The binder in this series, a nanobody, covers a surface of helix, strand and loop on a LuxR C-terminal-related transcriptional regulator from Solirubrobacterales. The patch mixes charged and hydrophobic side chains.

Target sequence (possibly one domain of the protein): MLPVRLAAARKAARLDRATPNHDELSERELTVLRHLRGGLSEREIAAELYLSFNTVHSHVKSIYRKLGVSSRAAAVERARDFT

Starting nanobody: QVQLVESGGGLVQAGGSLRLSCAASGFGSDEYNIAWYRQAPGKEREWVAAISENKKKARYADSVKGRFTISRDNAKNTVYLQMNSLKPEDTAVYYCNVFLEPKKGKLKFYWGQGTQVTVSA

In silico complex, binder last:
Amino acid sequence: MLPVRLAAARKAARLDRATPNHDELSERELTVLRHLRGGLSEREIAAELYLSFNTVHSHVKSIYRKLGVSSRAAAVERARDFT
Amino acid sequence: QVQLVESGGGLVQAGGSLRLSCAASGFGSDEYNIAWYRQAPGKEREWVAAISENKKKARYADSVKGRFTISRDNAKNTVYLQMNSLKPEDTAVYYCNVFLEPKKGKLKFYWGQGTQVTVSA
């Protein structure tokens, strides 16, 4: 079994790559987030925006990761400050 | 350059209190909003509390309502998280998070490096 590197060492290696200390929500992601706040399901958002369900689902997962949340309710609550 | 400096973490017994600080600088005249997040070992990062630029509008996750209070001191560009009645499940690294109002339709989030809070039984 190969040794597993320590989490601290992996974190330090990422910092050496000069990664920015911020995230961004794109215009498309903000649009999807506004529709989530409006109560639409992902399928309804897909229909409204003329996108596939898979595309909307990918946007939703990206939004959750960037907002640091794991549920729709938490994402909507976090979004009240900027939508 | 944007800087976020968290402080005030430490070890405390259950039922105790801590106050976290987040000093924010480098935003110029841009309006910004501050939130606290936390991440416990083996769990995903979760939102805890937020306070808007227009102040007075504080919001909290259900798990901390009534125990935590977020406040803002505009003169010091600092946001505080007063944590009372601490429980072992509050043990986590607490992160300050700032976002700026969008420019050209993008929203930027900035993260601090975190401060450890440990609540012992």

All structures and effects here are computed, with each verdict coming from a prediction and none from an experiment. Residues are numbered sequentially along each chain, not by an antibody scheme. Mutations are always in the binder, and each variant is built on and compared with the running best. At first that is the starting nanobody, which the model cannot place reliably on the target.

## Variant 1: CDR1 and CDR2

What does S29T/S52Y do? The predicted effect is neutral, and the start remains the running best. Binder position 29 in CDR1 gains a methyl group and position 52 in CDR2 an aromatic ring, but the placement stays too uncertain to assign contacts to either.

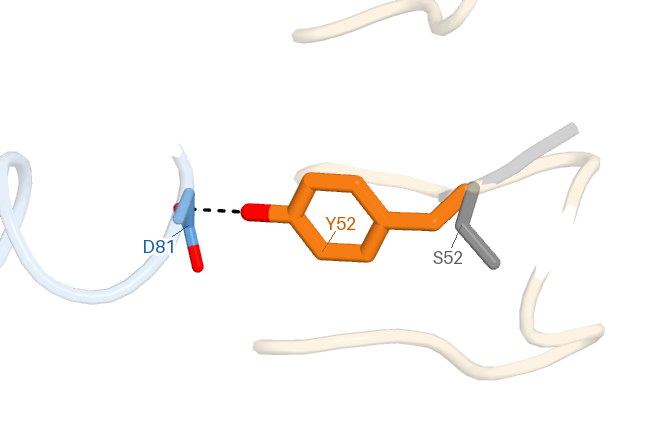
S52Y near target Asp81, with the old binder laid onto the new pose; in the close-ups, old side chains are gray, new ones orange and target residues blue. Each close-up shows one of several predicted models, with close polar atoms joined by dashes; the text counts only contacts that most of the models share.

## Variant 2: a tyrosine and two serines

How does S52Y/K104S/K106S compare? Predicted binding is about the same, so nothing is carried forward. Contacts do emerge: binder Tyr52 lies against target Asp81 and hydrogen-bonds to it. In CDR3, Ser106 hydrogen-bonds to target Glu24 and rests against Glu24 and Ser26, while Ser104 grazes target Glu27. These plausible polar pairings bring no overall gain here.

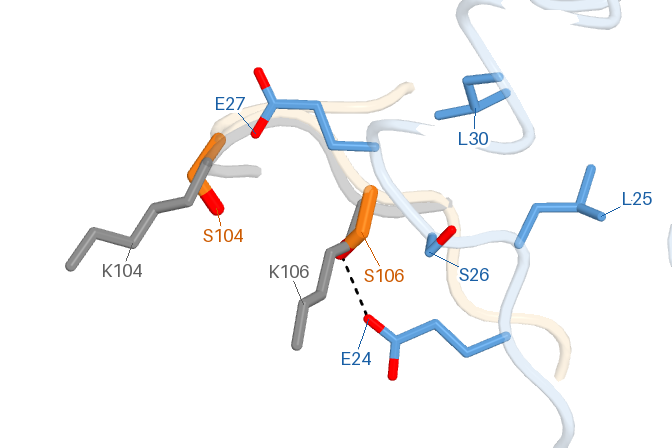
K106S and K104S with target Glu24, Leu25, Ser26, Glu27 and Leu30.

## Variant 3: CDR2 and CDR3

What follows from A50E/R59M/L107Q? The variant is expected to be a weaker binder and is set aside. CDR2 gains an acid and loses a positive charge, and a hydrophobic CDR3 residue turns polar. With no reliable placement before or after, contacts cannot explain the decline.

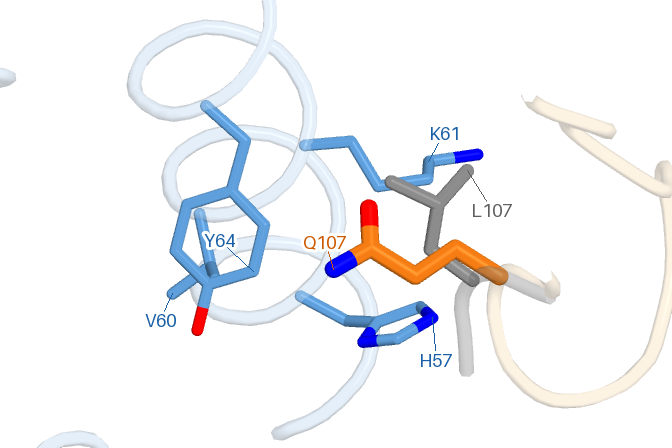
L107Q with target His57, Val60, Lys61 and Tyr64, the old binder laid onto the new pose.

## Variant 4: exchanging glycines

What is the effect of S52G/G105D? It is computed to be unfavorable, and the start is retained. CDR2 acquires a flexible glycine, while CDR3 trades one for an acid. Loop shape or charge could matter, but the binding geometry remains unresolved.

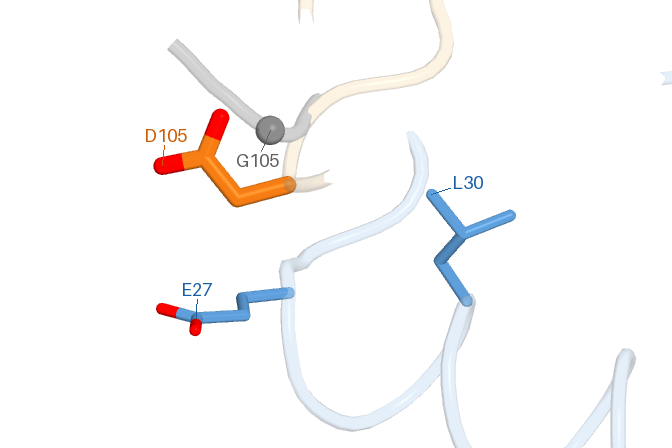
G105D with target Glu27 and Leu30.

## Variant 5: positions 59 and 109

How does the conservative pair R59K/F109L fare? The predicted effect is negative, so the start stays. Binder position 59 in CDR2 keeps its charge and position 109 in CDR3 stays hydrophobic. Neither has dependable contacts that would account for the result.

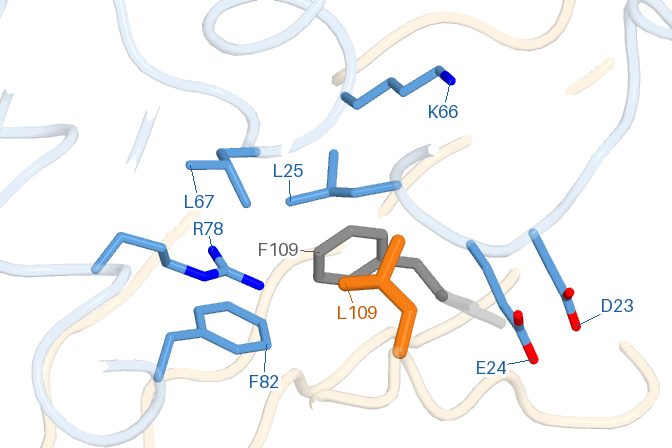
F109L with target Asp23, Glu24, Leu25, Lys66, Leu67, Arg78 and Phe82.

## Variant 6: smaller side chains in CDR3

What happens with F99L/K106S/F109T? The modelled interface improves, and this variant becomes the running best.

The previously uncertain pose is now defined. Binder Leu99 nestles among target Leu67, Arg78, Ala79 and Phe82, a largely nonpolar setting suited to leucine. Binder Ser106 hydrogen-bonds to target Glu24. Binder Thr109 pairs backbone to backbone with target Asp23, lies against target Lys66 and hydrogen-bonds to its main chain. Threonine favors extended backbones, which may help this pairing, although the credit belongs to the three mutations together.

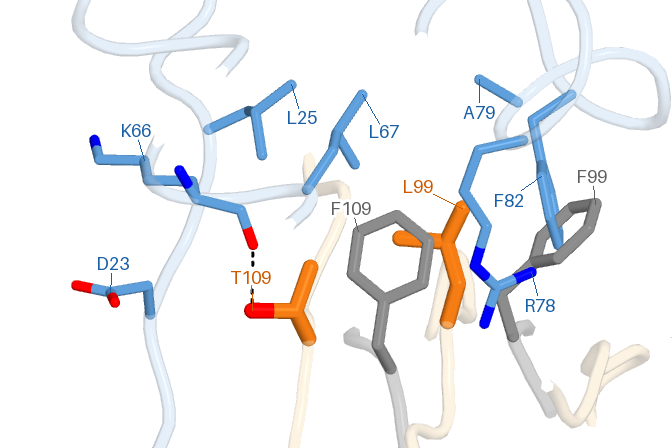
F109T and F99L with target Asp23, Leu25, Lys66, Leu67, Arg78, Ala79 and Phe82.

## Variant 7: positions 97 and 109

What does N97W/T109E bring? It is predicted to diminish binding sharply and is dropped. In the running best, binder Asn97 in CDR3 hydrogen-bonds to target Arg78 through both backbone and side chain, and Thr109 holds target Asp23 and Lys66. The variant can no longer be placed with confidence. Tryptophan may be too bulky beside Arg78, and glutamate may suit the strand next to Asp23 poorly.

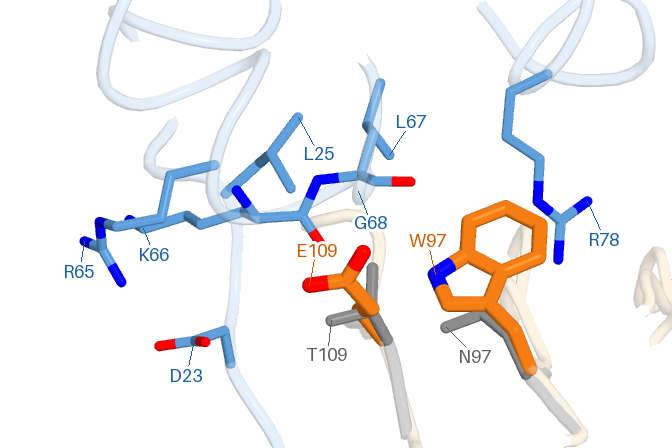
T109E and N97W laid onto the earlier pose, with target Asp23, Leu25, Arg65, Lys66, Leu67, Gly68 and Arg78.

## Variant 8: an asparagine and a proline

Where does N33S/P102L lead? The variant is expected to be a stronger binder and takes over as the running best.

In CDR1, binder Asn33 hydrogen-bonded to target Asp81. The shorter Ser33 bonds instead to target Arg78, through backbone and side chain, and keeps the contact with target Phe82. In CDR3, Pro102 had no consistent partner, and Leu102 only brushes target Glu24. The new bonds to Arg78 are a plausible explanation, but removing proline may also let the loop settle differently.

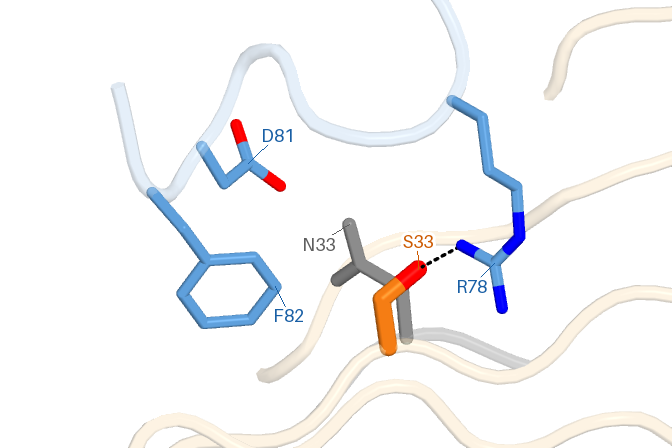
N33S with target Arg78, Asp81 and Phe82.

## Variant 9: positions 34 and 109

What comes of I34M/T109S? The modelled interface deteriorates, and neither mutation is kept. Binder residue 34 in CDR1 only skims target Arg78 in either form. Ser109 preserves the backbone pairing with target Asp23, while a further hydrogen bond moves from the main chain of Asp23 to that of target Lys66. These small shifts explain little. Both mutations remove a β-branched side chain, which might weaken the preference for an extended backbone.

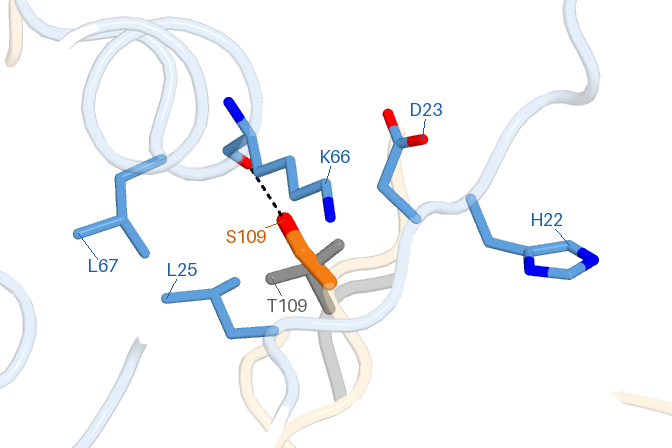
T109S with target His22, Asp23, Leu25, Lys66 and Leu67.

## Variant 10: positions 35, 106 and 110

How does A35Y/S106R/Y110H perform? The predicted effect is strongly negative, leaving the running best in place. Binder Ala35 in CDR1 sat against target Arg78, Ser106 hydrogen-bonded to target Glu24, and Tyr110 in CDR3 leaned on target His22. Afterwards the pose is uncertain. A tyrosine may not fit where alanine meets Arg78, though the three effects cannot be separated.

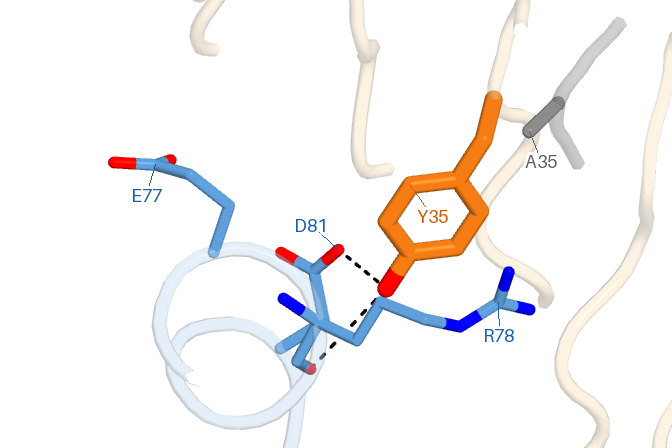
A35Y with target Glu77, Arg78 and Asp81.

## Variant 11: positions 35 and 59

What about A35P/R59Q? This pair is computed to be highly unfavorable and is discarded. Binder Ala35 contacted target Arg78, and binder Arg59 formed a salt bridge with target Glu77 despite the positive target Arg80 nearby. The variant has no trustworthy placement. Glutamine cannot make that salt bridge, and proline, lacking a backbone NH, may distort the binder's strand.

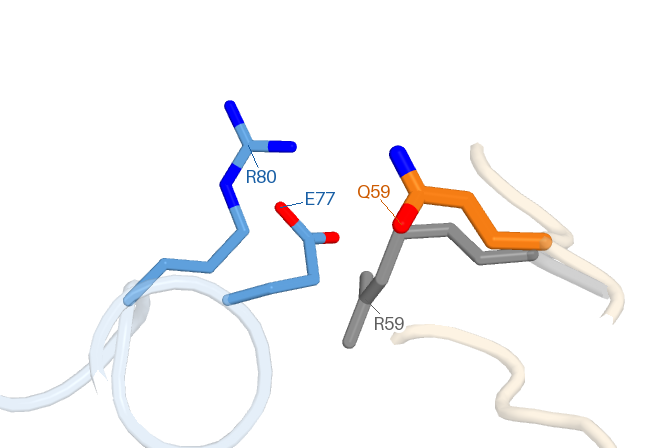
R59Q laid onto the earlier pose, with target Glu77 and Arg80.

## Variant 12: positions 55, 99 and 107

What does K55G/L99M/L107Y change? It is predicted to diminish binding, so the running best stands.

Glycine in CDR2 removes the salt bridge from binder Lys55 to target Asp81. Met99 still reaches target Leu67 and Phe82 but loses Arg78 and Ala79. Like the leucine before it, Tyr107 pairs with the backbone of target Leu25 and touches Leu30 and Phe82, and it adds a hydrogen bond to the Phe82 main chain. Elsewhere, binder Ser33 and Tyr37 each lose a hydrogen bond to Arg78, and Ser33 leaves Phe82. A looser hold around Arg78 may outweigh the added bond.

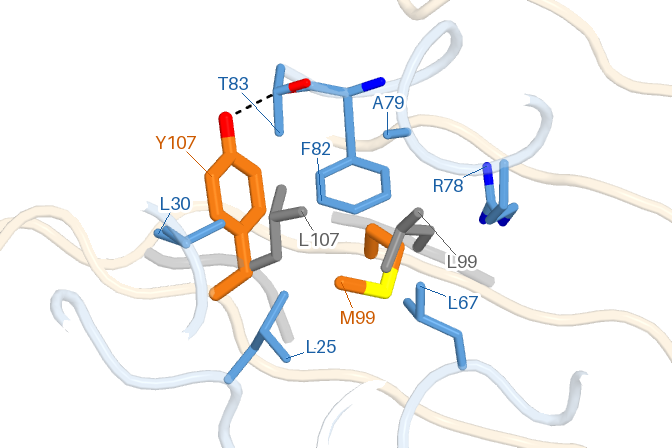
L107Y and L99M with target Leu25, Leu30, Leu67, Arg78, Ala79, Phe82 and Thr83.

## Variant 13: positions 52, 56 and 101

What is the result of S52Y/K56G/E101K? The combination is predicted to boost binding, giving a new running best.

Binder Ser52 hardly reached target Asp81, whereas the tyrosine ring covers both Asp81 and Phe82. Position 56 in CDR2 makes no lasting contact either way. Position 101 in CDR3 stays against Phe82, its new positive charge perhaps suiting the target's free C-terminal end and nearby acids. Framework contacts also appear, from binder Leu4, Glu44 and Trp111 to target Pro20, Ser70 and Leu67 respectively. The Lys55 salt bridge disappears, as does Arg59's close approach to target Arg80. S52Y was part of two neutral variants earlier, so any benefit from it probably depends on context.

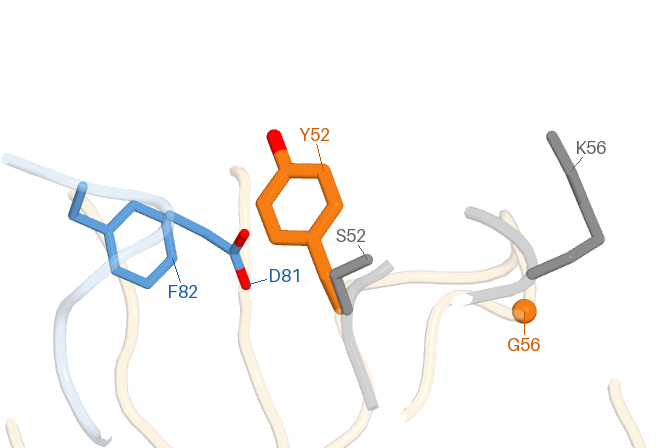
S52Y and K56G with target Asp81 and Phe82, the old binder laid onto the new pose.

## Variant 14: positions 31, 106 and 110

How does E31Y/S106L/Y110W turn out? It is expected to be a much weaker binder and is not adopted.

In CDR1, Tyr31 rests on target Phe82, which Glu31 only grazed. Leu106 cannot make serine's hydrogen bond to target Glu24 and contacts target Glu27 and Leu30 instead. Trp110 keeps target His22 but loses Pro20. Binder Leu4 also leaves Pro20, Ser33 loses its backbone bond to target Arg78, and Arg59 shifts from near Arg78 toward Arg80. The added nonpolar contact apparently fails to make up for the lost polar bonds.

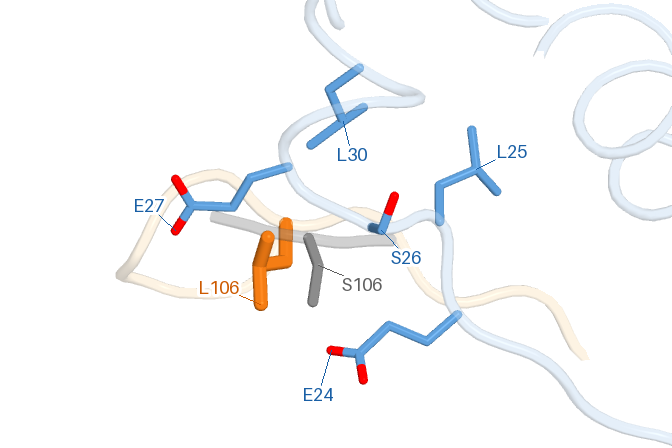
S106L with target Glu24, Leu25, Ser26, Glu27 and Leu30.

## Variant 15: two charges in CDR3

What does T109D/Y110K do? The modelled interface deteriorates severely, and both mutations are dropped. Binder Thr109 paired with the backbone of target Asp23, and Tyr110 covered target Pro20 and His22. The variant's position is now undetermined. Aspartate is a poor strand former and may be repelled by Asp23, while lysine gives up the aromatic face. As in variant 7, an acid at 109 accompanies a large predicted loss.

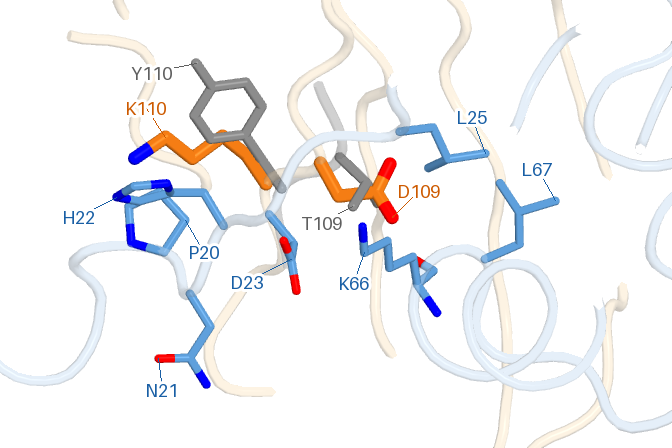
T109D and Y110K laid onto the earlier pose, with target Pro20, Asn21, His22, Asp23, Leu25, Lys66 and Leu67.

## Variant 16: moving charge along CDR3

What follows from K101L/K104S/S106R? Predicted binding is essentially unchanged, and the running best is retained. Leu101 touches target Phe82 as lysine did. Ser104 gives up binder Lys104's salt bridge to target Glu24, but Arg106 makes one in place of serine's hydrogen bond, so the changes may cancel. Arginine is evidently tolerated at 106 here, which suggests that the other mutations in variant 10 drove its decline.

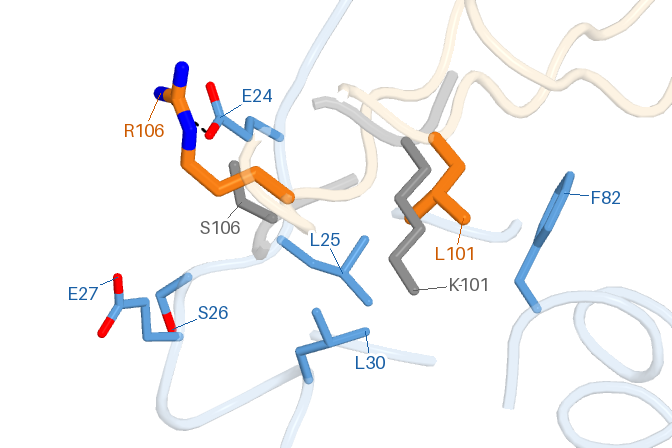
S106R and K101L with target Glu24, Leu25, Ser26, Glu27, Leu30 and Phe82.

## Variant 17: positions 31 and 109

How does E31R/T109V fare? The predicted effect is positive, and the variant becomes the running best.

Where binder Glu31 only grazed target Phe82, Arg31 lies against it and hydrogen-bonds to the main chain of target Asp81. A long, positive donor plausibly suits this acidic neighborhood better. Val109 keeps the backbone pairing with target Asp23, so threonine's hydroxyl seems dispensable. Binder Arg59 moves against target Arg80 despite their like charges, and Leu4 loses target Pro20. Neither mutation is tested alone.

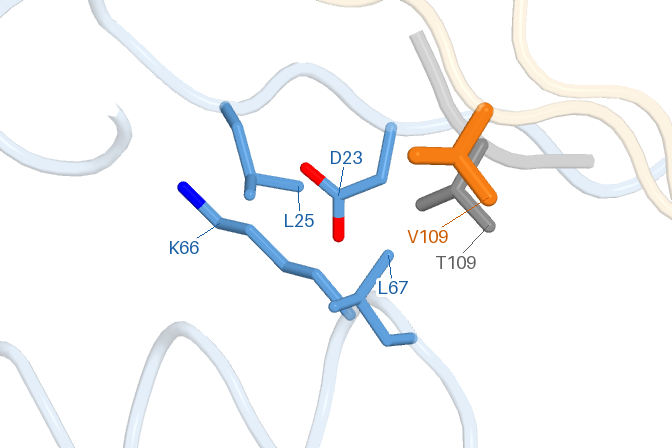
T109V with target Asp23, Leu25, Lys66 and Leu67.

## What this target wants

Variant 17 is the best design overall, with a confidently modelled interface and far stronger predicted binding than the start. It carries E31R/N33S/S52Y/K56G/F99L/E101K/P102L/K106S/F109V.

Final nanobody: QVQLVESGGGLVQAGGSLRLSCAASGFGSDRYSIAWYRQAPGKEREWVAAIYENKGKARYADSVKGRFTISRDNAKNTVYLQMNSLKPEDTAVYYCNVLLKLKKGSLKVYWGQGTQVTVSA

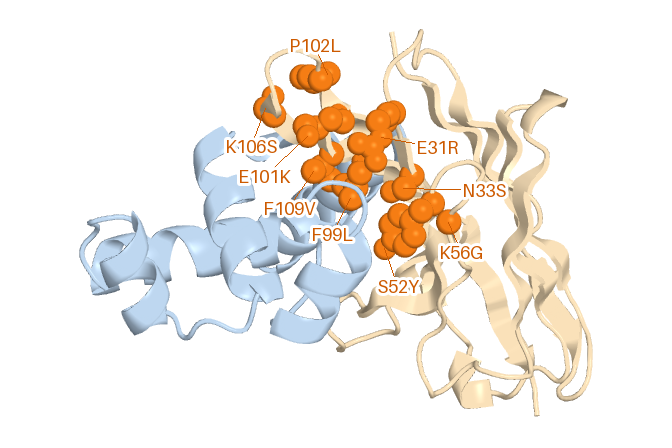
The final complex, with the target pale blue, the binder pale orange and side chains that differ from the start as orange spheres.

Because every variant combines mutations, preferences at single positions are inferences. The predictions favor an extended binder strand, with Leu107, Val109 and Trp111 pairing backbone to backbone with target Leu25, Asp23 and Asn21. Position 109 does best with β-branched valine or threonine, and 110 with tyrosine against target His22. Target Glu24 is well served by positive or hydrogen-bonding partners, here binder Lys104, Ser106 and Lys108.

Around target Arg78, the predictions favor compact binder residues: Ser33 and Asn97 for hydrogen bonds, and Ala35 for a close fit. Binder Leu99 and Tyr37 cover target Leu67 and its neighbors, and Leu107 reaches target Leu30 and Phe82. Along target Glu77 to Phe82, the favored partners are long positive or aromatic side chains: binder Arg31, Trp47, Tyr52, Lys101 and Arg59, which bridges to Glu77.

The changes to avoid, judging from the company they keep in the largest predicted losses, are acids at binder position 109, bulk at 35 or 97, proline at 35, replacing Arg59 or Tyr110, and a nonpolar residue at 106.